# A helical minibinder against a cysteine hydrolase family protein

The surface this binder covers is made mostly of loops, with a cluster of acidic side chains beside a patch of mixed polar and nonpolar ones. It belongs to a cysteine hydrolase family protein from Anaerocolumna, and the sequence may represent just one domain.

Target sequence: MGKTALLVIDVQNALVKEHPYQEEGMLHSLENLISCCRDKNIEIIYVQHNGDKEEDLAPGTEGWQIYDKIKPLGTERVFHKNYNSAFKDTGMQDYLDTKEFTTLIIAGMQTEYCIDTSIKVAFENGFNLIIAKDAISTFDQPLMTAKEICEFYYYKIWNNRFGMVIGSNDIINNL

Starting binder, 69 residues: GDDEPFSPAEEAIRKRLWRHFRFQGINPDPRIFRRAIRLFLEVLRANPDMGRAEQYALIKELYDEVAAQ

Modelled complex:
């Protein structure tokens, strides 16, 4: 039986400062997931997006830093990415295979960008996915509210097609 | 003028909106984007309560208008 890891994607200051949909609840759920995983020796893997030099996510900037309240411990692995996928050119696949991870709990930002891309790549690579819906979020867009985006992806795109979409409390109760 | 440096607060807005373009897969032309941001900042100063979705729509509209010139 393979191992489970929590994958925390792009919870960085520039994005948190924009106040994602349900920010307080999303960050609280994420803190609880991280705390539970640490208590149960379930590995937490962070992904940090490198923006280009013109972005507020450019490496070395304040905006690029992982949000302090959920920051990695010194022993926890951080991967840096340059594309929406957590897998493209990051070494993530080799790391997960070598460590015998087969199940990923997905949390972070943004629903329709890095989260969606990473879910689909992880699915194609054979991982079982648990998608922590209350620890994933995004922002209002011109054509759709963040609420509509999240509900569309959770219930029309992801659930039962790419993985199991459930709340963080249910995840915690079954770890 | 068009060559005036952005203030730190304006630069933060410029970087955030550049990120927004990049997340959509758009690689903006720096000169067109800089002009669009100056127009955007004038509208924002007149409408300081403009929400993020409206800001995203406006910068895209202004960028496209400047690019068409």
């Amino acid at each position: 039986m393979g191992k489970t890891a929590l994958l925390v994607i792009d919870v960085q200051n520039a994005l948190v400062k924009e106040h994602p949909y349900q920010e307080e609840g999303m960050l609280h759920s994420l803190e609880n997931l991280i705390s539970c995983c640490r208590d149960k020796n379930i590995e937490i893997i962070y992904v940090q997006h490198n923006g280009d030099k013109e972005e507020d996510l450019a490496p070395g900037t304040e905006g690029w830093q992982i949000y302090d309240k959920i920051k990695p411990l010194g022993t926890e692995r951080v991967f840096h990415k340059n594309y929406n996928s957590a897998f493209k050119d990051t070494g993530m696949q080799d790391y997960l295979d070598t460590k015998e991870f087969t199940t990923l709990i997905i949390a972070g930002m943004q629903t329709e960008y890095c989260i969606d891309t990473s879910i689909k790549v992880a699915f194609e690579n054979g991982f079982n996915l648990i998608i922590a819906k209350d620890a994933i979020s995004t922002f209002d867009q011109p054509l759709m509210t963040a609420k509509e985006i999240c509900e569309f992806y959770y219930y029309k795109i992801w659930n039962n097609r790419f993985g199991m979409v459930i709340g963080s409390n249910d995840i915690i109760n079954n770890l | 003028g068009d060559d005036e440096p952005f203030s730190p607060a304006e630069e933060a807005i410029r970087k955030r909106l550049w990120r927004h373009f990049r997340f959509q897969g758009i690689n903006p032309d720096p000169r067109i984007f800089r002009r669009a941001i100056r127009l955007f900042l004038e509208v924002l100063r007149a409408n300081p309560d403009m929400g993020r979705a409206e800001q995203y729509a406006l910068i895209k509209e202004l960028y496209d208008e400047v690019a068409a010139q």

Every structure and binding outcome here is computed rather than measured. Initially, the binder's helix 1 lays basic side chains against target E18, D52, E54, E55 and D56, while helix 3 rests on target D140, Q141 and P142. Each trial modifies the running best, and changes carry forward only when the variant improves on it.

## Trial 1

Binding-wise, the W18N+A57W variant is predicted to be impaired. Binder W18 hydrogen-bonds to target D52 and lies against D52, E54 and E55, whereas the smaller asparagine reaches only E54. Binder W57 meets target P142, as alanine did. Reduced coverage of the acidic loop may contribute, but neither change is isolated.

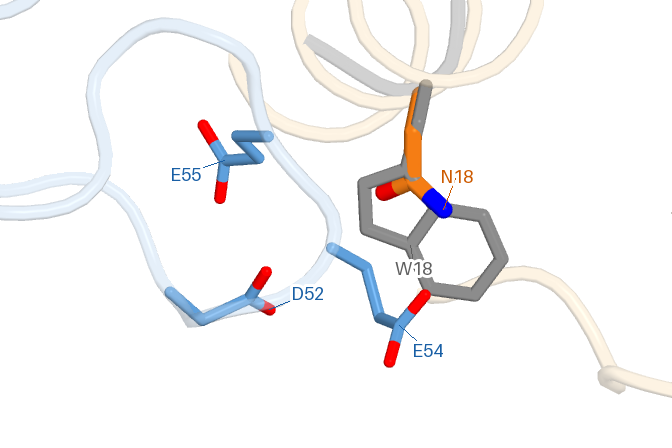
W18N beside target D52, E54 and E55, with the old side chain gray, the new one orange and target residues blue. In every panel, a dashed line is a polar contact in that particular model; only those that persist from model to model count as bonds in the text.

## Trial 2

So, F23V+A57M versus the running best: they are predicted to bind about the same. Binder F23 nestles among target H49, L57, Q110 and Y113, and valine keeps only Y113. Binder M57 stays on target P142. The ring's extra reach seems dispensable, unless methionine compensates.

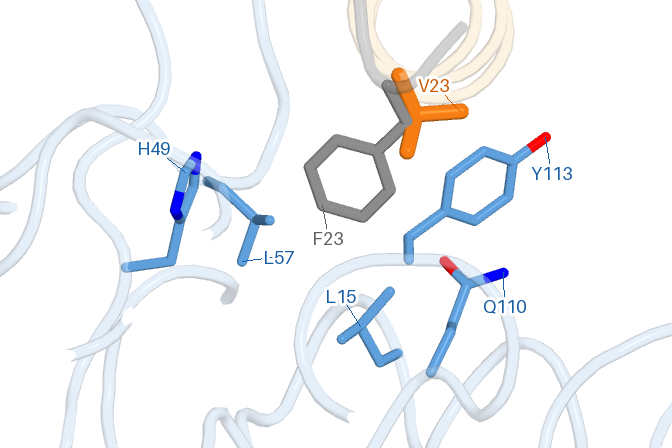
F23V among target L15, H49, L57, Q110 and Y113.

## Trial 3

For R14N+R16E, the computed consequence for complex formation is a large loss. Binder R14 and R16 form salt bridges with target E54 and E18, respectively, and the variant cannot be placed reliably. Removing one positive charge and reversing another probably suits this acidic surface poorly.

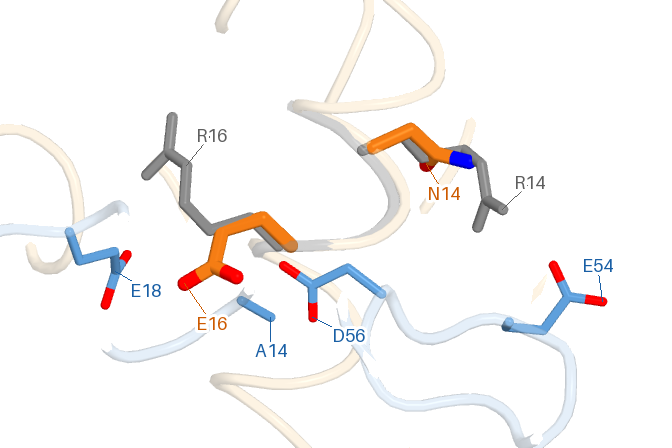
R16E and R14N laid onto the earlier pose, near target A14, E18, E54 and D56.

## Trial 4

Predicted binding of F6L+W18F+Y56L is improved, making it the running best. Binder F18 keeps only target E54, binder L56 holds target P142 but gives up tyrosine's hydrogen bond to target E18, and position 6 makes no lasting contact either way.

Elsewhere, binder H20 now hydrogen-bonds to target E18, and binder P30 and R52 gain packing against target E54 and F139, respectively. Smaller hydrophobic side chains may let the helices settle differently, though no single change can take the credit.

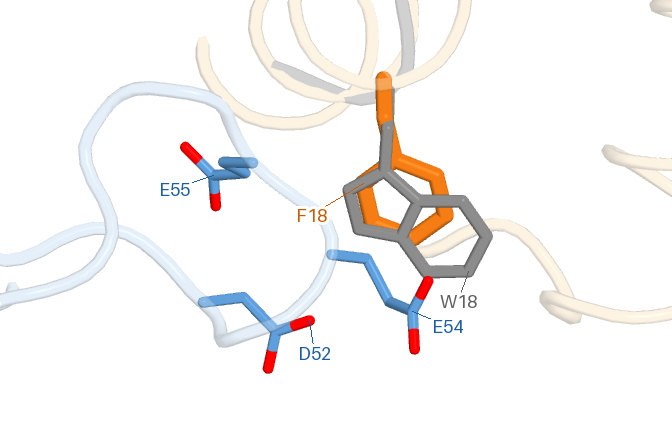
W18F beside target D52, E54 and E55.

## Trial 5

Against the running best, H20N+R22Y+R52H is predicted to bind far more weakly. Binder N20 loses the hydrogen bond to target E18, and binder Y22 touches target E55 without arginine's salt bridge. Binder H52 trades a salt bridge with target E18 for a hydrogen bond. The combined loss of polar pairing is a plausible cause.

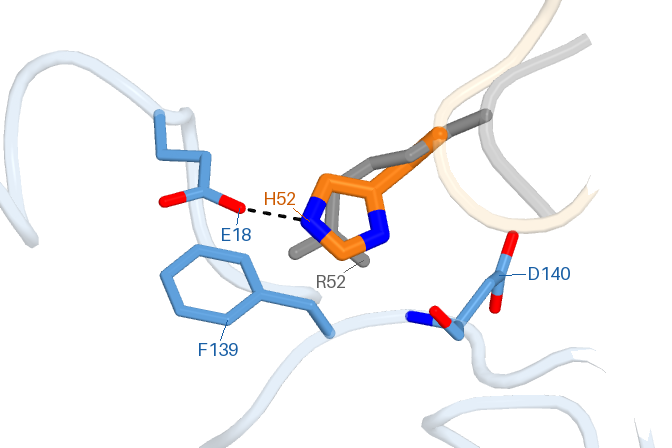
R52H beside target E18, F139 and D140.

## Trial 6

R19K+R22Y+Q24E brings a large loss in modelled complex formation, with no dependable docking arrangement. Binder R19 normally bridges target E18 and D56, binder R22 pairs with target E55, and binder Q24 touches target Y113. Lysine lacks arginine's broad hydrogen-bonding group, and the other changes make the helix less positive, so each could contribute.

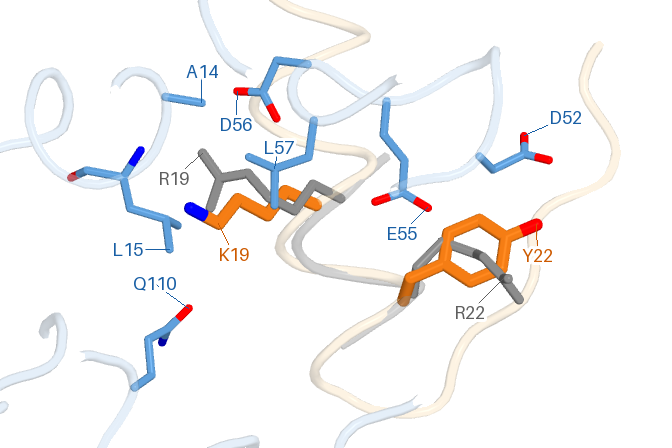
R19K and R22Y laid onto the earlier pose, near target A14, L15, D52, E55, D56, L57 and Q110.

## Trial 7

Binding-wise, R19K+R52K+A53L is predicted to be severely impaired. The binder moves to another surface, where its L53 meets target I105, I130, I171, N174 and L175, its K52 touches N174, and its K19 only grazes N173. Weaker anchoring at the acidic site and a new hydrophobic side chain may together encourage the move.

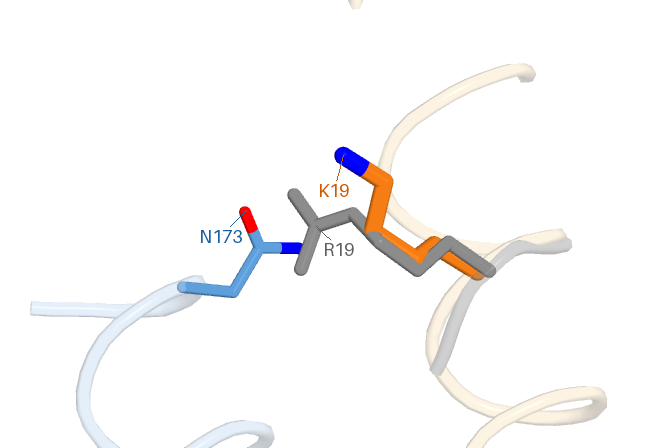
R19K near target N173, with the old binder laid onto the new pose.

## Trial 8

So, F23Y+A57E versus the running best: computed binding is about equal. Binder Y23 retains target L57, Q110 and Y113, losing H49, and binder E57 still rests on target P142. Both positions appear able to accommodate a more polar side chain.

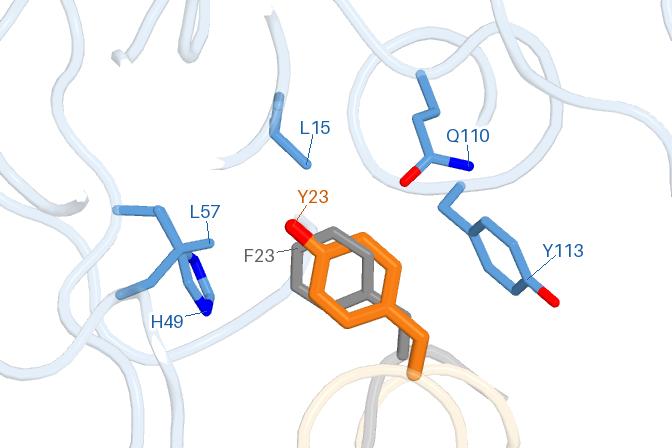
F23Y among target L15, H49, L57, Q110 and Y113.

## Trial 9

For F18I+Q24Y, the predicted effect on complex formation is a large loss. Binder I18 keeps target E54, and binder Y24 adds a hydrogen bond to target Q141. However, binder R14 loses its hydrogen bond to the target E54 backbone, and binder F23 leaves target H49 and L57. Branching at 18 or bulk at 24 may shift the helix.

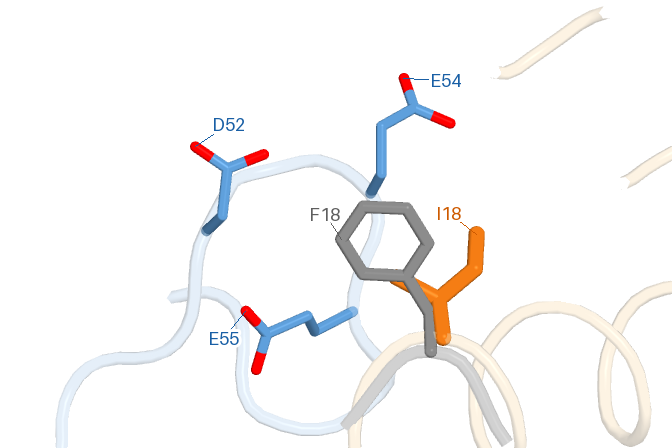
F18I beside target D52, E54 and E55.

## Trial 10

Modelled binding of F18Y+F23L is essentially unchanged. Binder Y18 extends from target E54 onto D52 and E55, while binder L23 keeps only target Y113. The gain and loss in packing may cancel, or neither may matter much.

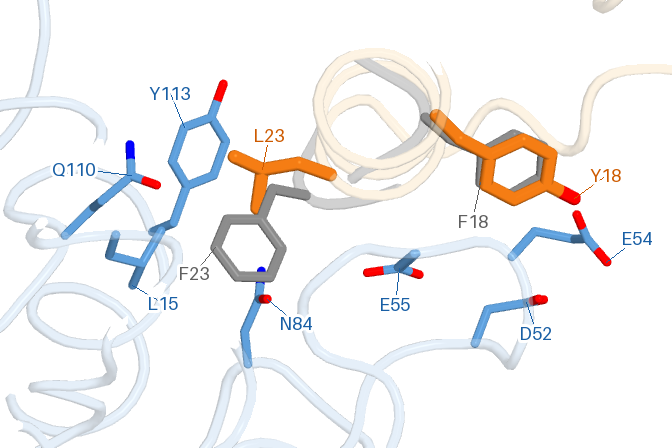
F23L and F18Y with target L15, D52, E54, E55, N84, Q110 and Y113.

## Trial 11

Compared with the running best, F18R+L56D is expected to bind more weakly. Binder R18 gains a salt bridge to target D52, but binder D56 lets go of target P142, and binder H20 loses its hydrogen bond to target E18. Aspartate is a poor partner for a proline ring, and the added charge pairing apparently cannot cover the losses.

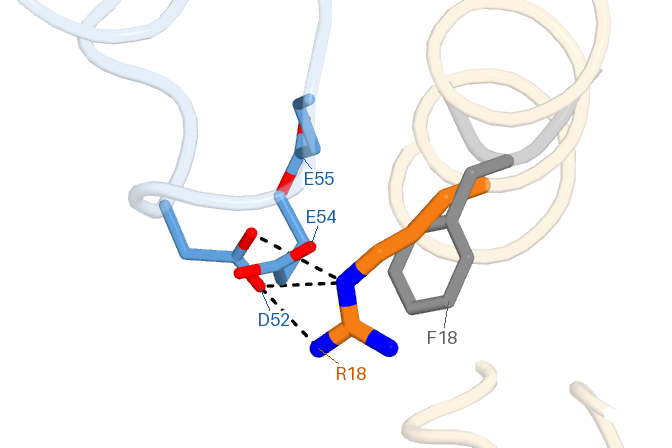
F18R beside target D52, E54 and E55.

## Trial 12

R14I+F23L+A53N gives a large loss in computed complex formation. Binder I14 forfeits arginine's salt bridge and backbone hydrogen bond with target E54. Binder L23 again keeps only target Y113, and binder N53 merely brushes target P142. Since F23L is tolerated in trial 10, suspicion falls on positions 14 and 53.

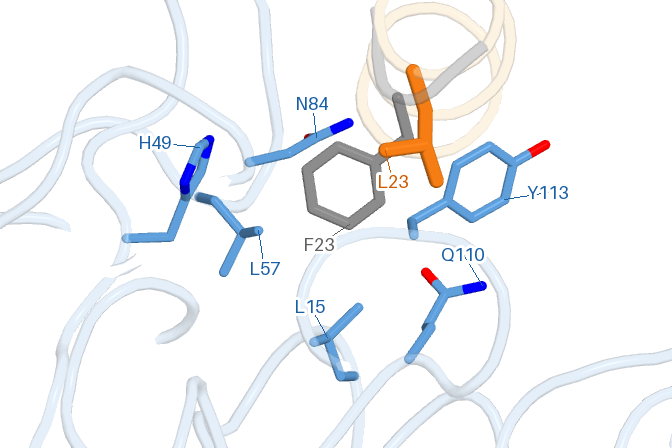
F23L among target L15, H49, L57, N84, Q110 and Y113.

## Trial 13

Binding-wise, K15V+R16Y+R19Y is predicted to be badly impaired, and no convincing placement emerges. The original binder side chains collectively cover target L15, E18, E55, D56 and L57. Neutralizing all three probably removes much of the attraction to the carboxylates there.

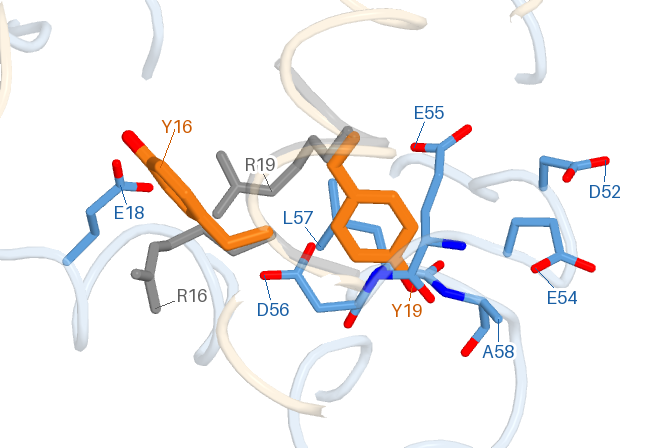
R19Y and R16Y laid onto the earlier pose, near target E18, D52, E54, E55, D56, L57 and A58.

## Trial 14

So, R16M+A57E versus the running best: predicted binding is about the same. Binder M16 lies against target E18, as arginine does in the running best, and binder E57 keeps target P142. Packing without a positive charge seems sufficient at position 16.

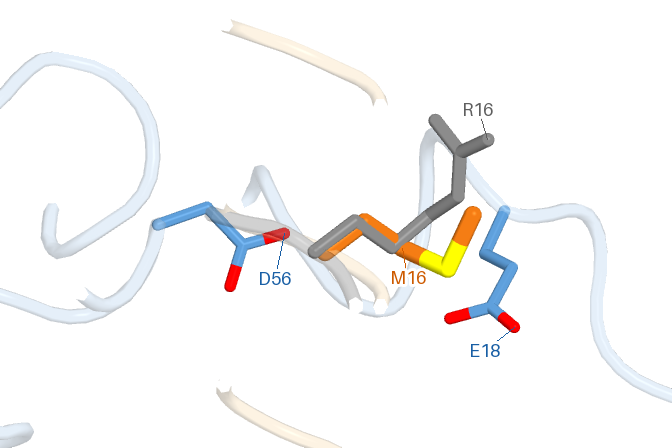
R16M beside target E18 and D56.

## Trial 15

For K15N+Q24E+A53F, the modelled consequence for the complex is a large loss. Binder N15 touches target E54 and D56 instead of E55 and D56, and binder E24 scarcely reaches target Y113. Binder F53 settles on target Q141 and P142, while binder L56 and A57 lose P142. Reduced positive charge and crowding at helix 3 are both plausible causes.

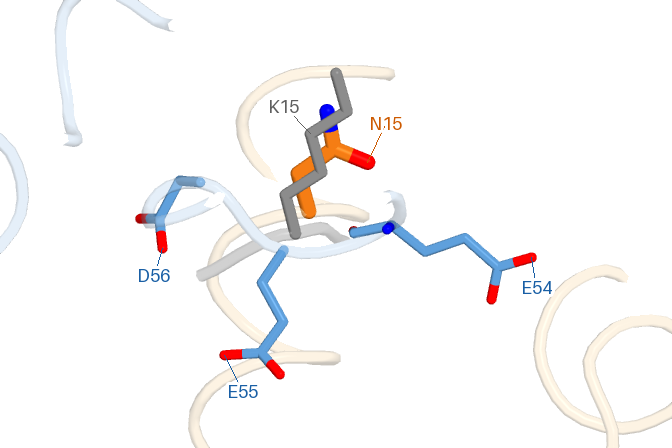
K15N beside target E54, E55 and D56.

## Trial 16

Computed binding of R16H+R52I+A57M is impaired. Binder H16 and M57 preserve contact with target E18 and P142, respectively. Binder I52 touches target D140 but lacks arginine's hydrogen bond to that backbone and its contacts with target E18 and F139. These differences do not establish which change is responsible.

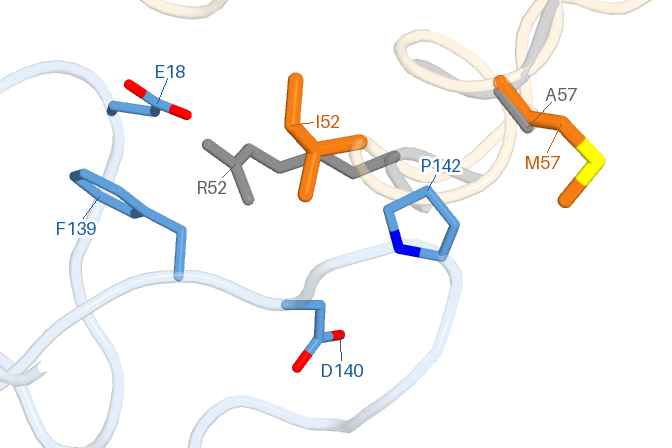
R52I and A57M with target E18, F139, D140 and P142.

## Trial 17

Relative to the running best, R19W+R22W is predicted to bind far more weakly. The salt bridges from these positions to target E18, E55 and D56 disappear, and the binder relocates, with both tryptophans around target I130. Large neutral rings presumably cannot replace arginine among the acids.

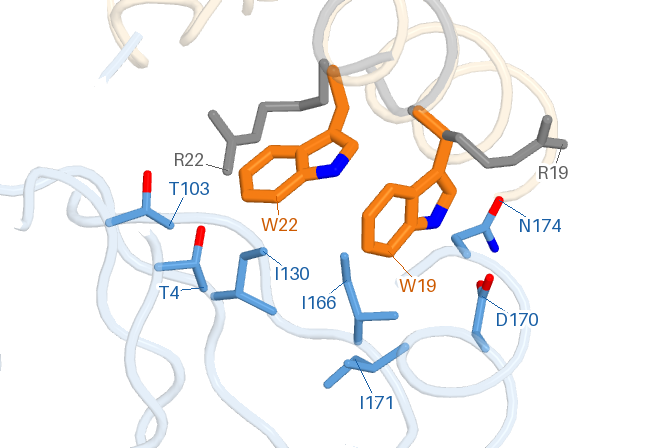
R19W and R22W near target T4, T103, I130, I166, D170, I171 and N174, with the old binder laid onto the new pose.

## Trial 18

G1S+R52A brings a predicted gain in complex formation and becomes the running best. Binder position 1 has no persistent contact before or after, and binder A52 surrenders arginine's contacts with target E18, F139 and D140. Meanwhile, binder Q24 gains a hydrogen bond to target Q141, and binder A53 settles against target D140 and Q141. A small residue may ease that approach, but the same A53 packing appears in poorer variants, so the contacts explain the gain only partly.

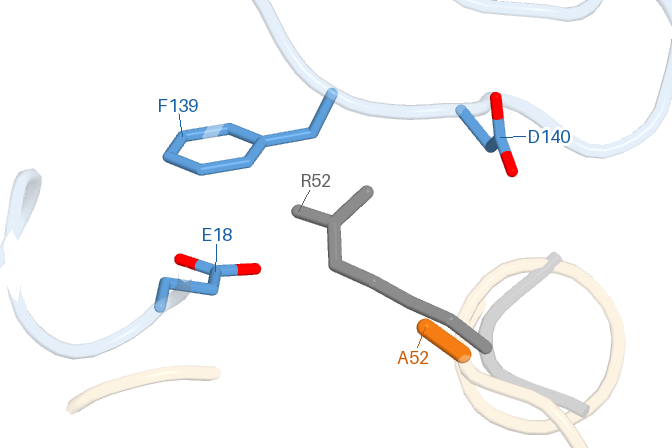
R52A beside target E18, F139 and D140.

## The final design

The overall best combines F6L+W18F+Y56L with G1S+R52A. It is predicted to bind far better than the start, through a confidently modelled interface.

Final sequence: SDDEPLSPAEEAIRKRLFRHFRFQGINPDPRIFRRAIRLFLEVLRANPDMGAAEQLALIKELYDEVAAQ

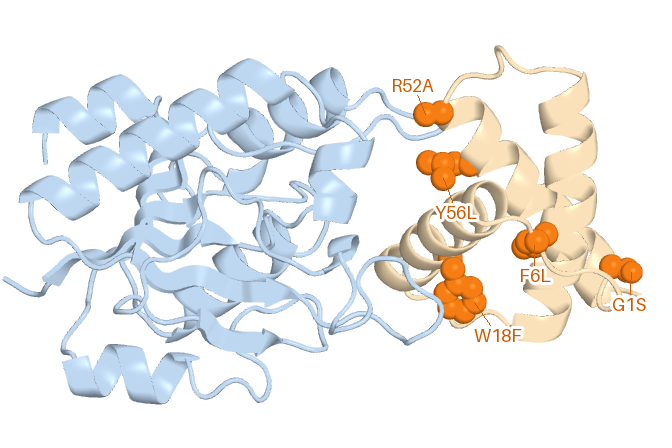
The final complex, with the target pale blue, the binder pale orange and side chains that differ from the start as orange spheres.

## What this target wants

The predictions favor a basic face on binder helix 1: R14 against target E54, K15 against E55 and D56, R19 between E18 and D56, and R22 against E55. Every variant replacing any of these fares far worse, although always alongside other changes. Binder H20 adds a hydrogen bond to target E18, and binder R34 a salt bridge to target E54.

At binder position 18, the favored designs carry phenylalanine, with tyrosine tolerated. On helix 3, the best model has alanines at 52 and 53 and a hydrophobic L56 against target P142. Binder positions 16, 23 and 57 are more forgiving: 16 accepts methionine, 23 valine, leucine or tyrosine, and 57 methionine or glutamate.

With the caveat that these changes come in groups, the predictions argue against stripping charge from the basic face, replacing binder Q24 with glutamate or tyrosine, enlarging binder A53, or putting aspartate at binder position 56.